Biochemist: The target is a CSD domain-containing protein from Lentilactobacillus: MLYGKVKTYNAKNGFGFISQDRGDDLFFFKNAFHGEDYAKIVPGVRVGYVVVEGQKGPQAAKGKLLPKRVNNCIQNGIFVEYNY

The starting antibody Fv, numbered sequentially along each chain, is: VH: QVQLVESGGGVVRPGRSLRLSCAASGFTSNNGSYNWVRQAPGKGLEWVAYIGALGKTIYYRDSVKGRFTISRDDSKNTLYLQMNSLRTEDTAVYYCARSSWYLDKSTGEPQAREVWGLGTTVTVSS VL: DIVMTQSPLSLSVTPGEPASISCRSSQSVVDSNGNTFLDWYLQKPGHSPQLLIYLVSFRASGVPDRFSGSGSGTEYTLKISRVEAEDVGVYYCMQSVTDSYTFGQGTKLEIK

The two are predicted to dock like this:
């Protein structure tokens, strides 16, 4: 499984690009993801996927939205979690 | 400036072979898929073959299966069509076309981009 | 193979007037992922073909907004809102849904 984050997504048209952790930006149709996840597809969301050959070039398939990466830090002696 | 240049066309008798090349230049990645499309004199467009960006998915029109082989060599940025057992009905101008998904920086929207070569002429006559 | 049938096969249009070309497929052009791979091409006289419209309704890069595509099921339409002299040529619809891609017969557009 490969990893990246949503770079762009047009919810009206149903396609976008993934900024891959390694390699060029990768096209996706929303149907690469499960239907329950459509509203959650926004720029910056981390995703897992595979690359398949589409009619007009490579595209993502078997898309999974990943949980936000949790960055731990110490603030006033208290362990704080945030991801932005 | 992206460009596709076909070569390898010629005049041959039926049953002979030709190898067409399509040299790609100016592209910044190997993320394109290719098609060969042909056009007989005075006729419409006819799709011939497809090869995916990873070189794994390959399709042929039924009339060329077993006779034609599409391939790509990304180290040379070149697409090929090996044409064996040529027939008179294969006479046409052969175009290569490269498609890719493209992010339009001015709109921020995904788009399809497609580049065509000028074609190379294949004549099969007895 | 999916047969793509265009009508009319030829049309002659006064500059500034609209034009409409239809394309009917012999079966669905929706792929297994729900995407409709129905494209439109223009071949100008003496030139290679160029992509105009992809996925039924999206204009390719550099294509003027007077070109629009629409349709569903097995019927699709290319419209030109105001024909210009540079629009002369042969228009083709094409499906890339199956493992055997097919073009329509072509529609020749001329200026009156």
């Amino acid at each position: 499984m490969l990893y990246g984050k949503v770079k762009t997504y047009n919810a009206k048209n149903g396609f976008g690009f993934i900024s891959q952790d390694r390699g060029d930006d990768l096209f996706f149709f929303k149907n690469a993801f499960h239907g329950e996840d459509y509203a959650k597809i926004v720029p910056g969301v981390r995703v897992g996927y595979v690359v398949v050959e589409g009619q007009k070039g490579p595209q993502a398939a078997k898309g999974k939205l990943l949980p936000k990466r949790v960055n731990n830090c110490i603030q006033n002696g208290i362990f704080v979690e945030y991801n932005y | 400036q992206v460009q596709l240049v076909e070569s390898g066309g010629g005049v041959v008798r039926p049953g002979r072979s030709l190898r067409l090349s399509c040299a790609a230049s100016g592209f910044t990645s190997n993320n394109g898929s290719y098609n060969w499309v042909r056009q007989a004199p005075g006729k419409g467009l006819e799709w011939v073959a497809y090869i995916g960006a990873l070189g794994k998915t390959i399709y042929y029109r039924d009339s060329v299966k077993g006779r034609f082989t599409i391939s790509r060599d990304d180290s040379k940025n070149t697409l090929y069509l090996q044409m064996n057992s040529l027939r008179t009905e294969d006479t046409a101008v052969y175009y290569c076309a490269r498609s890719s998904w493209y992010l339009d920086k001015s709109t921020g929207e995904p788009q399809a981009r497609e580049v065509w070569g000028l074609g190379t002429t294949v004549t099969v006559s007895s | 193979d999916i047969v793509m049938t265009q009508s009319p096969l030829s049309l002659s249009v006064t500059p500034g007037e609209p034009a409409s070309i239809s394309c009917r497929s012999s079966q669905s052009v929706v792929d297994s992922n729900g995407n409709t791979f129905l494209d439109w091409y223009l071949q100008k006289p003496g030139h290679s073909p160029q992509l105009l419209i992809y996925l039924v309704s999206f204009r390719a890069s550099g294509v003027p907004d007077r070109f629009s595509g629409s349709g569903s099921g097995t019927e699709y339409t290319l419209k030109i809102s105001r024909v210009e002299a540079e629009d002369v040529g042969v228009y083709y619809c094409m499906q890339s849904v199956t493992d055997s891609y097919t073009f329509g017969q072509g529609t020749k557009l001329e200026i009156k």

Structural biologist: All structures and binding outcomes here are predicted rather than measured.

Biochemist: What does the first step, light N35V, do?

Structural biologist: It is predicted to be harmless. Valine rests against target F29 as asparagine does, and heavy E114 loses its salt bridge to target K56 at no evident cost. The starting design remains the running best.

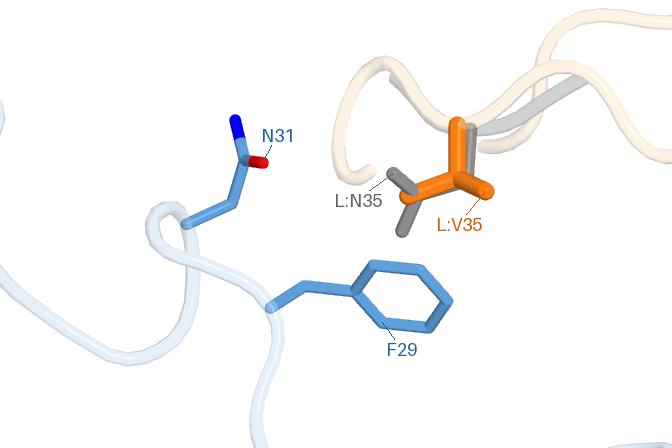
Light N35V beside target F29 and N31, with the old side chain gray, the new one orange and target residues blue. The close-ups each come from a single predicted structure, whose polar contacts are dashed; the discussion ignores those that don't recur across predictions.

Biochemist: And heavy L103F?

Structural biologist: A predicted loss. Leucine lies against target K7, T8 and F17, whereas phenylalanine gives up K7. A rigid ring may fit this strand surface less well than a branched chain.

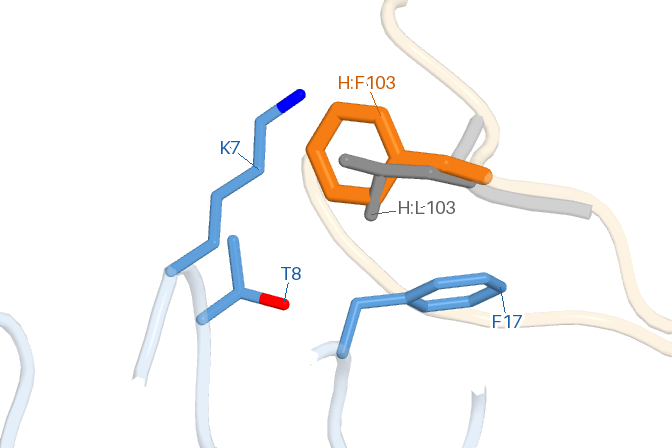
Heavy L103F with target K7, T8 and F17.

Biochemist: What about heavy G52H + W101Y + P110T?

Structural biologist: A large predicted loss. Beforehand, heavy G52 grazes target E53, while heavy W101 and P110 together cover target F15, F17, F27 and F29. The variant cannot be placed reliably, so its contacts are unknown. More polar side chains may suit that aromatic patch poorly, but no single mutation can be blamed.

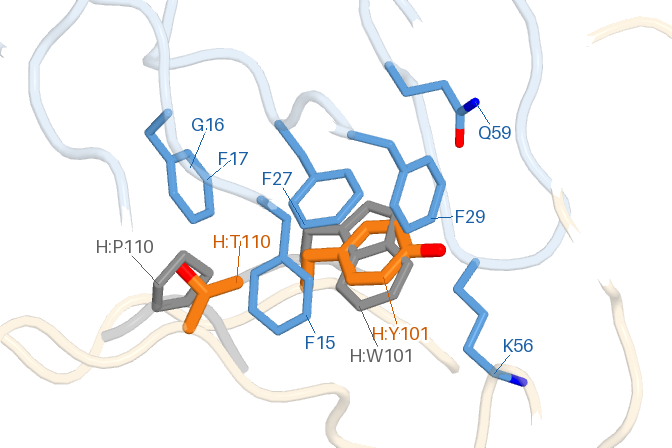
Heavy W101Y + P110T with target F15, F17, F27, F29 and K56.

Biochemist: How does heavy K56T + heavy S100N + light D31N fare?

Structural biologist: It is predicted to be very harmful. The threonine adds a hydrogen bond to target E53, and light 31 still only brushes target Q55. However, target K56 loses its backbone hydrogen bond with heavy 100 and its salt bridge to heavy E114. That bridge also vanishes harmlessly with light N35V, making the backbone bond the likelier issue.

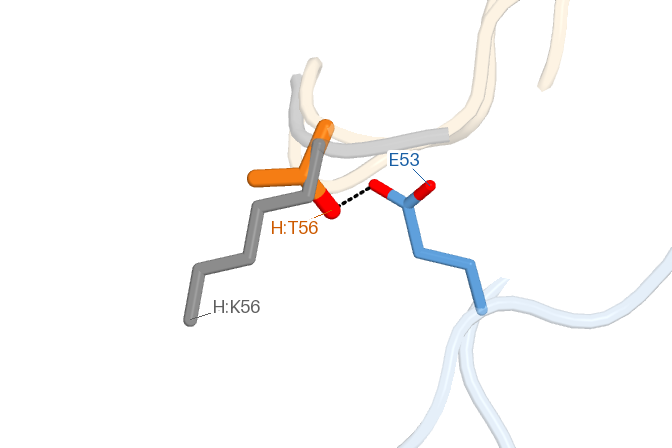
Heavy K56T next to target E53.

Biochemist: What happens with light Y101T?

Structural biologist: The result is a predicted loss. Tyrosine's glancing contact with target Q55 disappears, and although light S96 settles against Q55, heavy W101 loses its backbone hydrogen bond to target K56. The ring may help support neighbouring loops.

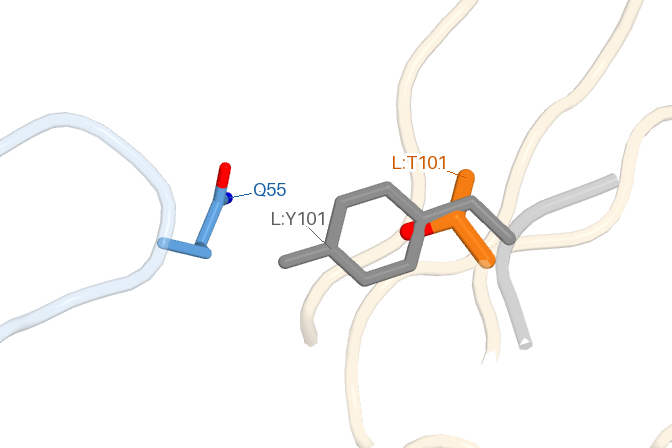
Light Y101T near target Q55.

Biochemist: And heavy S106E?

Structural biologist: Predicted binding is essentially unchanged. Neither residue keeps contact with the target, which probably explains why the charge is tolerated. The running best is still the start.

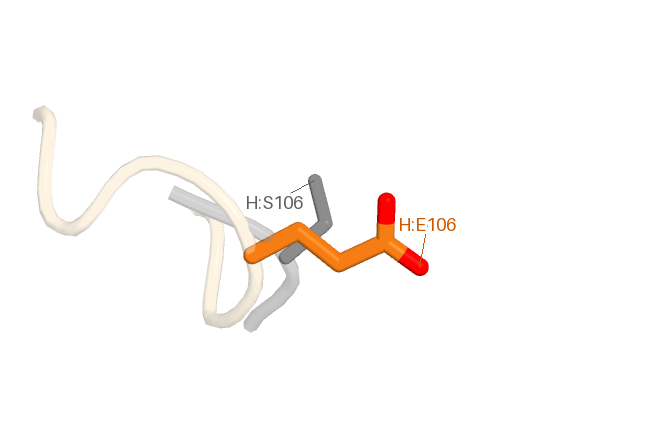
Heavy S106E, with no target residue close enough to show.

Biochemist: What comes of heavy Y50M?

Structural biologist: A predicted gain, making this the running best. Tyrosine hydrogen-bonds to the backbone of target G54 and leans on Q55, while methionine only skims both. Heavy S33 now trades its hydrogen bond to the target Q55 backbone for bonds to the G54 and G57 backbones, and contacts target K56. The slimmer, flexible side chain may let this target turn settle against the serine.

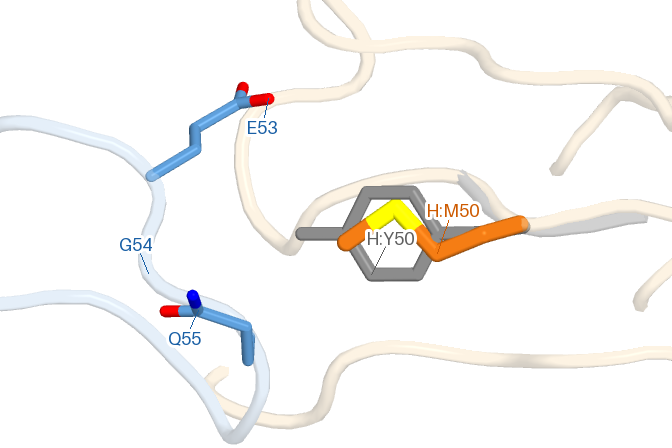
Heavy Y50M with target E53, G54 and Q55.

Biochemist: On that background, what does heavy S33T + L54H + E109K do?

Structural biologist: It is predicted to be harmless, but is not carried forward. Threonine keeps serine's hydrogen bonds and adds contact with target Q55, while histidine holds target E53 as leucine does. Lysine drops glutamate's hydrogen bond to target N10, suggesting that bond is dispensable, unless the other mutations compensate.

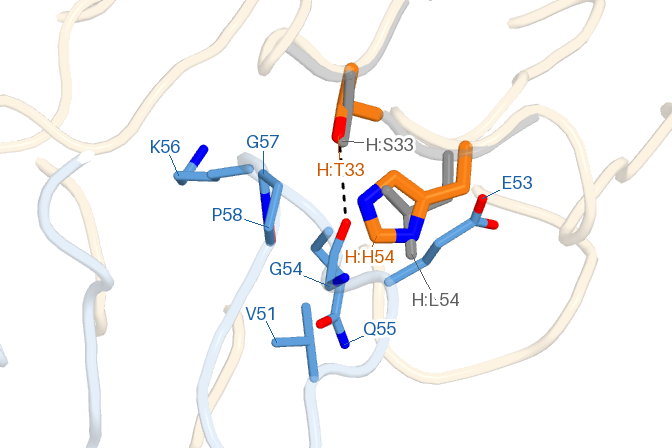
Heavy S33T + L54H with target V51 and E53 through P58.

Biochemist: What about heavy L54F + heavy Y102V + light F58N?

Structural biologist: This step is predicted to be helpful and becomes the running best. Heavy F54 keeps target E53 and extends onto the nonpolar V51 and P58. Light N58 stays against target F15 and replaces packing on target N13 with a hydrogen bond. Heavy 102 remains marginal to target F17. Elsewhere, light L55 gains target F15 and heavy P110 loses target F27. Both the added nonpolar contact and the new bond are plausible contributors.

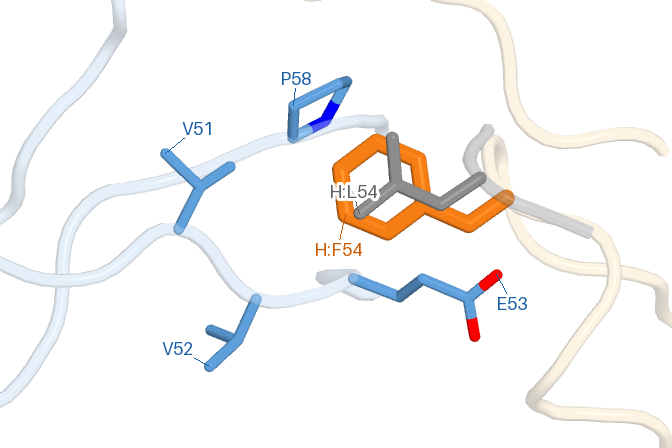
Heavy L54F with target V51, V52, E53 and P58.

Biochemist: And heavy F54L + heavy V102Y + light V97S?

Structural biologist: Together they give a predicted loss. Leucine surrenders target V51 and P58, heavy 102 still just grazes target F17, and light S97 picks up a faint contact with target Q55. This supports a role for heavy F54 without isolating it.

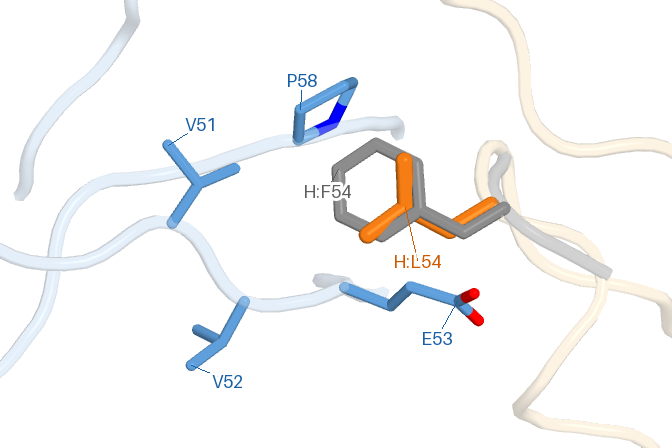
Heavy F54L with target V51, V52, E53 and P58.

Biochemist: How does heavy S99Y + S100Y + P110Y turn out?

Structural biologist: It is predicted to be harmful. Heavy Y99 still meets target K56, but heavy Y100 loses the backbone bond to it. Heavy Y110 keeps target F17 and hydrogen-bonds to D25 while leaving F15 and G16. Heavy S33 and W101 also shed contacts, so the added bulk may distort the fit.

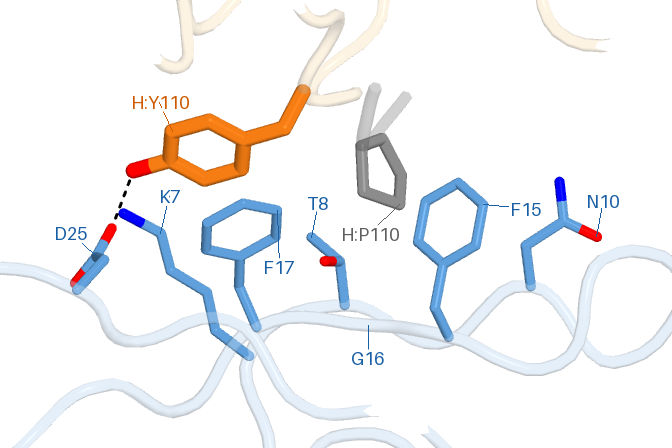
Heavy P110Y with target F15, G16, F17 and D25.

Biochemist: What does light L55N do?

Structural biologist: It brings a predicted gain and joins the running best. Leucine touches target F15 and F29, asparagine only F15. Meanwhile heavy W101 gains target F15, heavy P110 regains target F27, and light N35 reaches target N31. The benefit may come from neighbours fitting more closely.

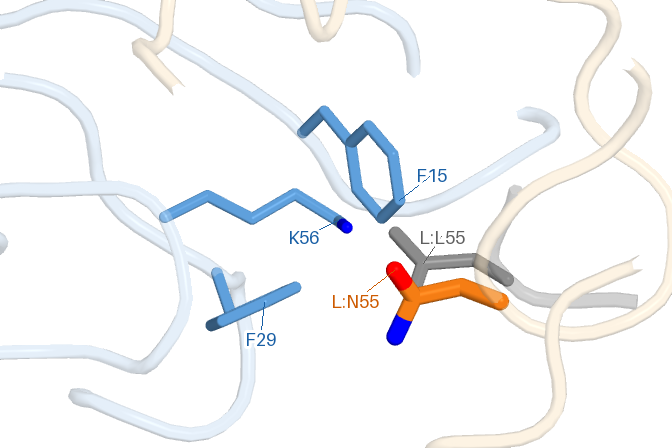
Light L55N with target F15, F29 and K56.

Biochemist: And heavy S33D?

Structural biologist: The predicted loss is large. Serine here hydrogen-bonds to the backbone of target G54, Q55 and G57; aspartate bonds to that of K56 and G57, and the binding pose moves. Heavy S100 loses its backbone bond to target K56, and heavy W101 leaves target F15 and G57. Since threonine is tolerated in an earlier combination, this site probably prefers a small, neutral hydroxyl that can donate hydrogen bonds.

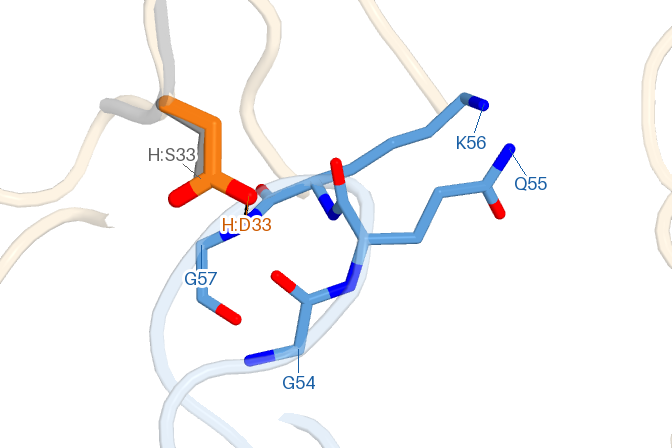
Heavy S33D with target G54, Q55, K56 and G57.

Biochemist: What about heavy S99D?

Structural biologist: That mutation is predicted to be harmful. Aspartate sits against target K56 as serine does, without forming a salt bridge. Heavy W101 loses target F15, light N55 moves from target F15 to F29, and light N58 loses its bond to target N13. With light D39 already pairing with that lysine, another acid may only disturb the fit.

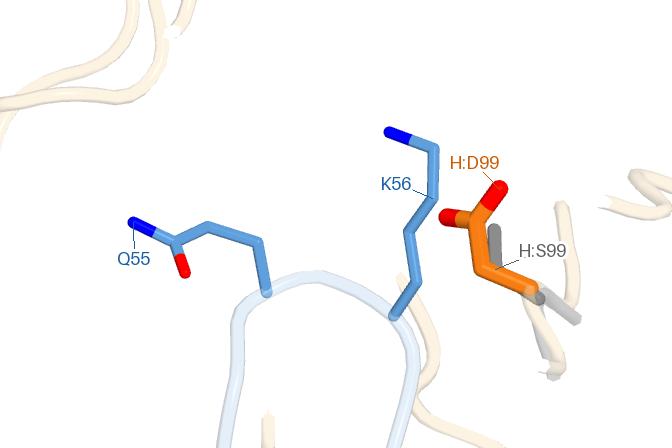
Heavy S99D with target Q55 and K56.

Biochemist: And heavy A53I + light N35H + light Y101L?

Structural biologist: A large predicted loss. In the running best, heavy A53 meets target P58, light N35 meets target F29 and N31, and light Y101 brushes target Q55. The variant has no dependable pose, so contacts cannot explain the result.

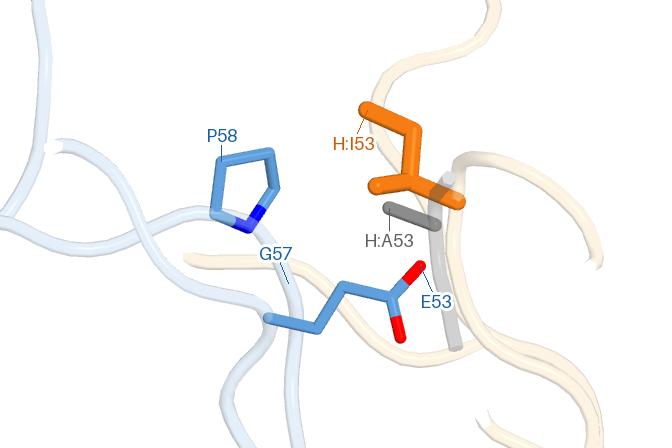
Heavy A53I, laid onto the earlier design's pose, with target E53, G57 and P58.

Biochemist: Which design is best overall?

Structural biologist: The one carrying heavy Y50M + L54F + Y102V and light L55N + F58N. It shows a large predicted gain over the start, with a confidently modelled interface.

Its sequence is: VH: QVQLVESGGGVVRPGRSLRLSCAASGFTSNNGSYNWVRQAPGKGLEWVAMIGAFGKTIYYRDSVKGRFTISRDDSKNTLYLQMNSLRTEDTAVYYCARSSWVLDKSTGEPQAREVWGLGTTVTVSS VL: DIVMTQSPLSLSVTPGEPASISCRSSQSVVDSNGNTFLDWYLQKPGHSPQLLIYNVSNRASGVPDRFSGSGSGTEYTLKISRVEAEDVGVYYCMQSVTDSYTFGQGTKLEIK

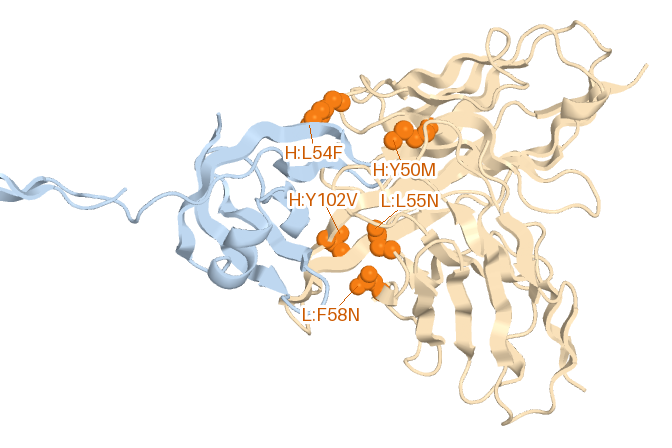
The final complex, with the target pale blue, the binder pale orange and side chains that differ from the start as orange spheres.

Biochemist: What does this target want from a binder?

Structural biologist: The predictions favor a close grip on target E53 through P58. Heavy 54 to 57 hydrogen-bond to target E53, a small hydroxyl at heavy 33 binds the turn's backbone, and heavy S100 and the acidic light D39 hold target K56. Methionine is preferred to tyrosine at heavy 50, and phenylalanine probably suits heavy 54.

They also favor nonpolar cover for target F15, F17, F27 and F29 from heavy W101, L103 and P110 and light F37, bordered by asparagine at light 55 and perhaps 58.

They disfavor aspartate at heavy 33 or 99, phenylalanine at heavy 103 and threonine at light 101. Replacing heavy S100 or P110 also looks risky, though that evidence comes only from combined mutations.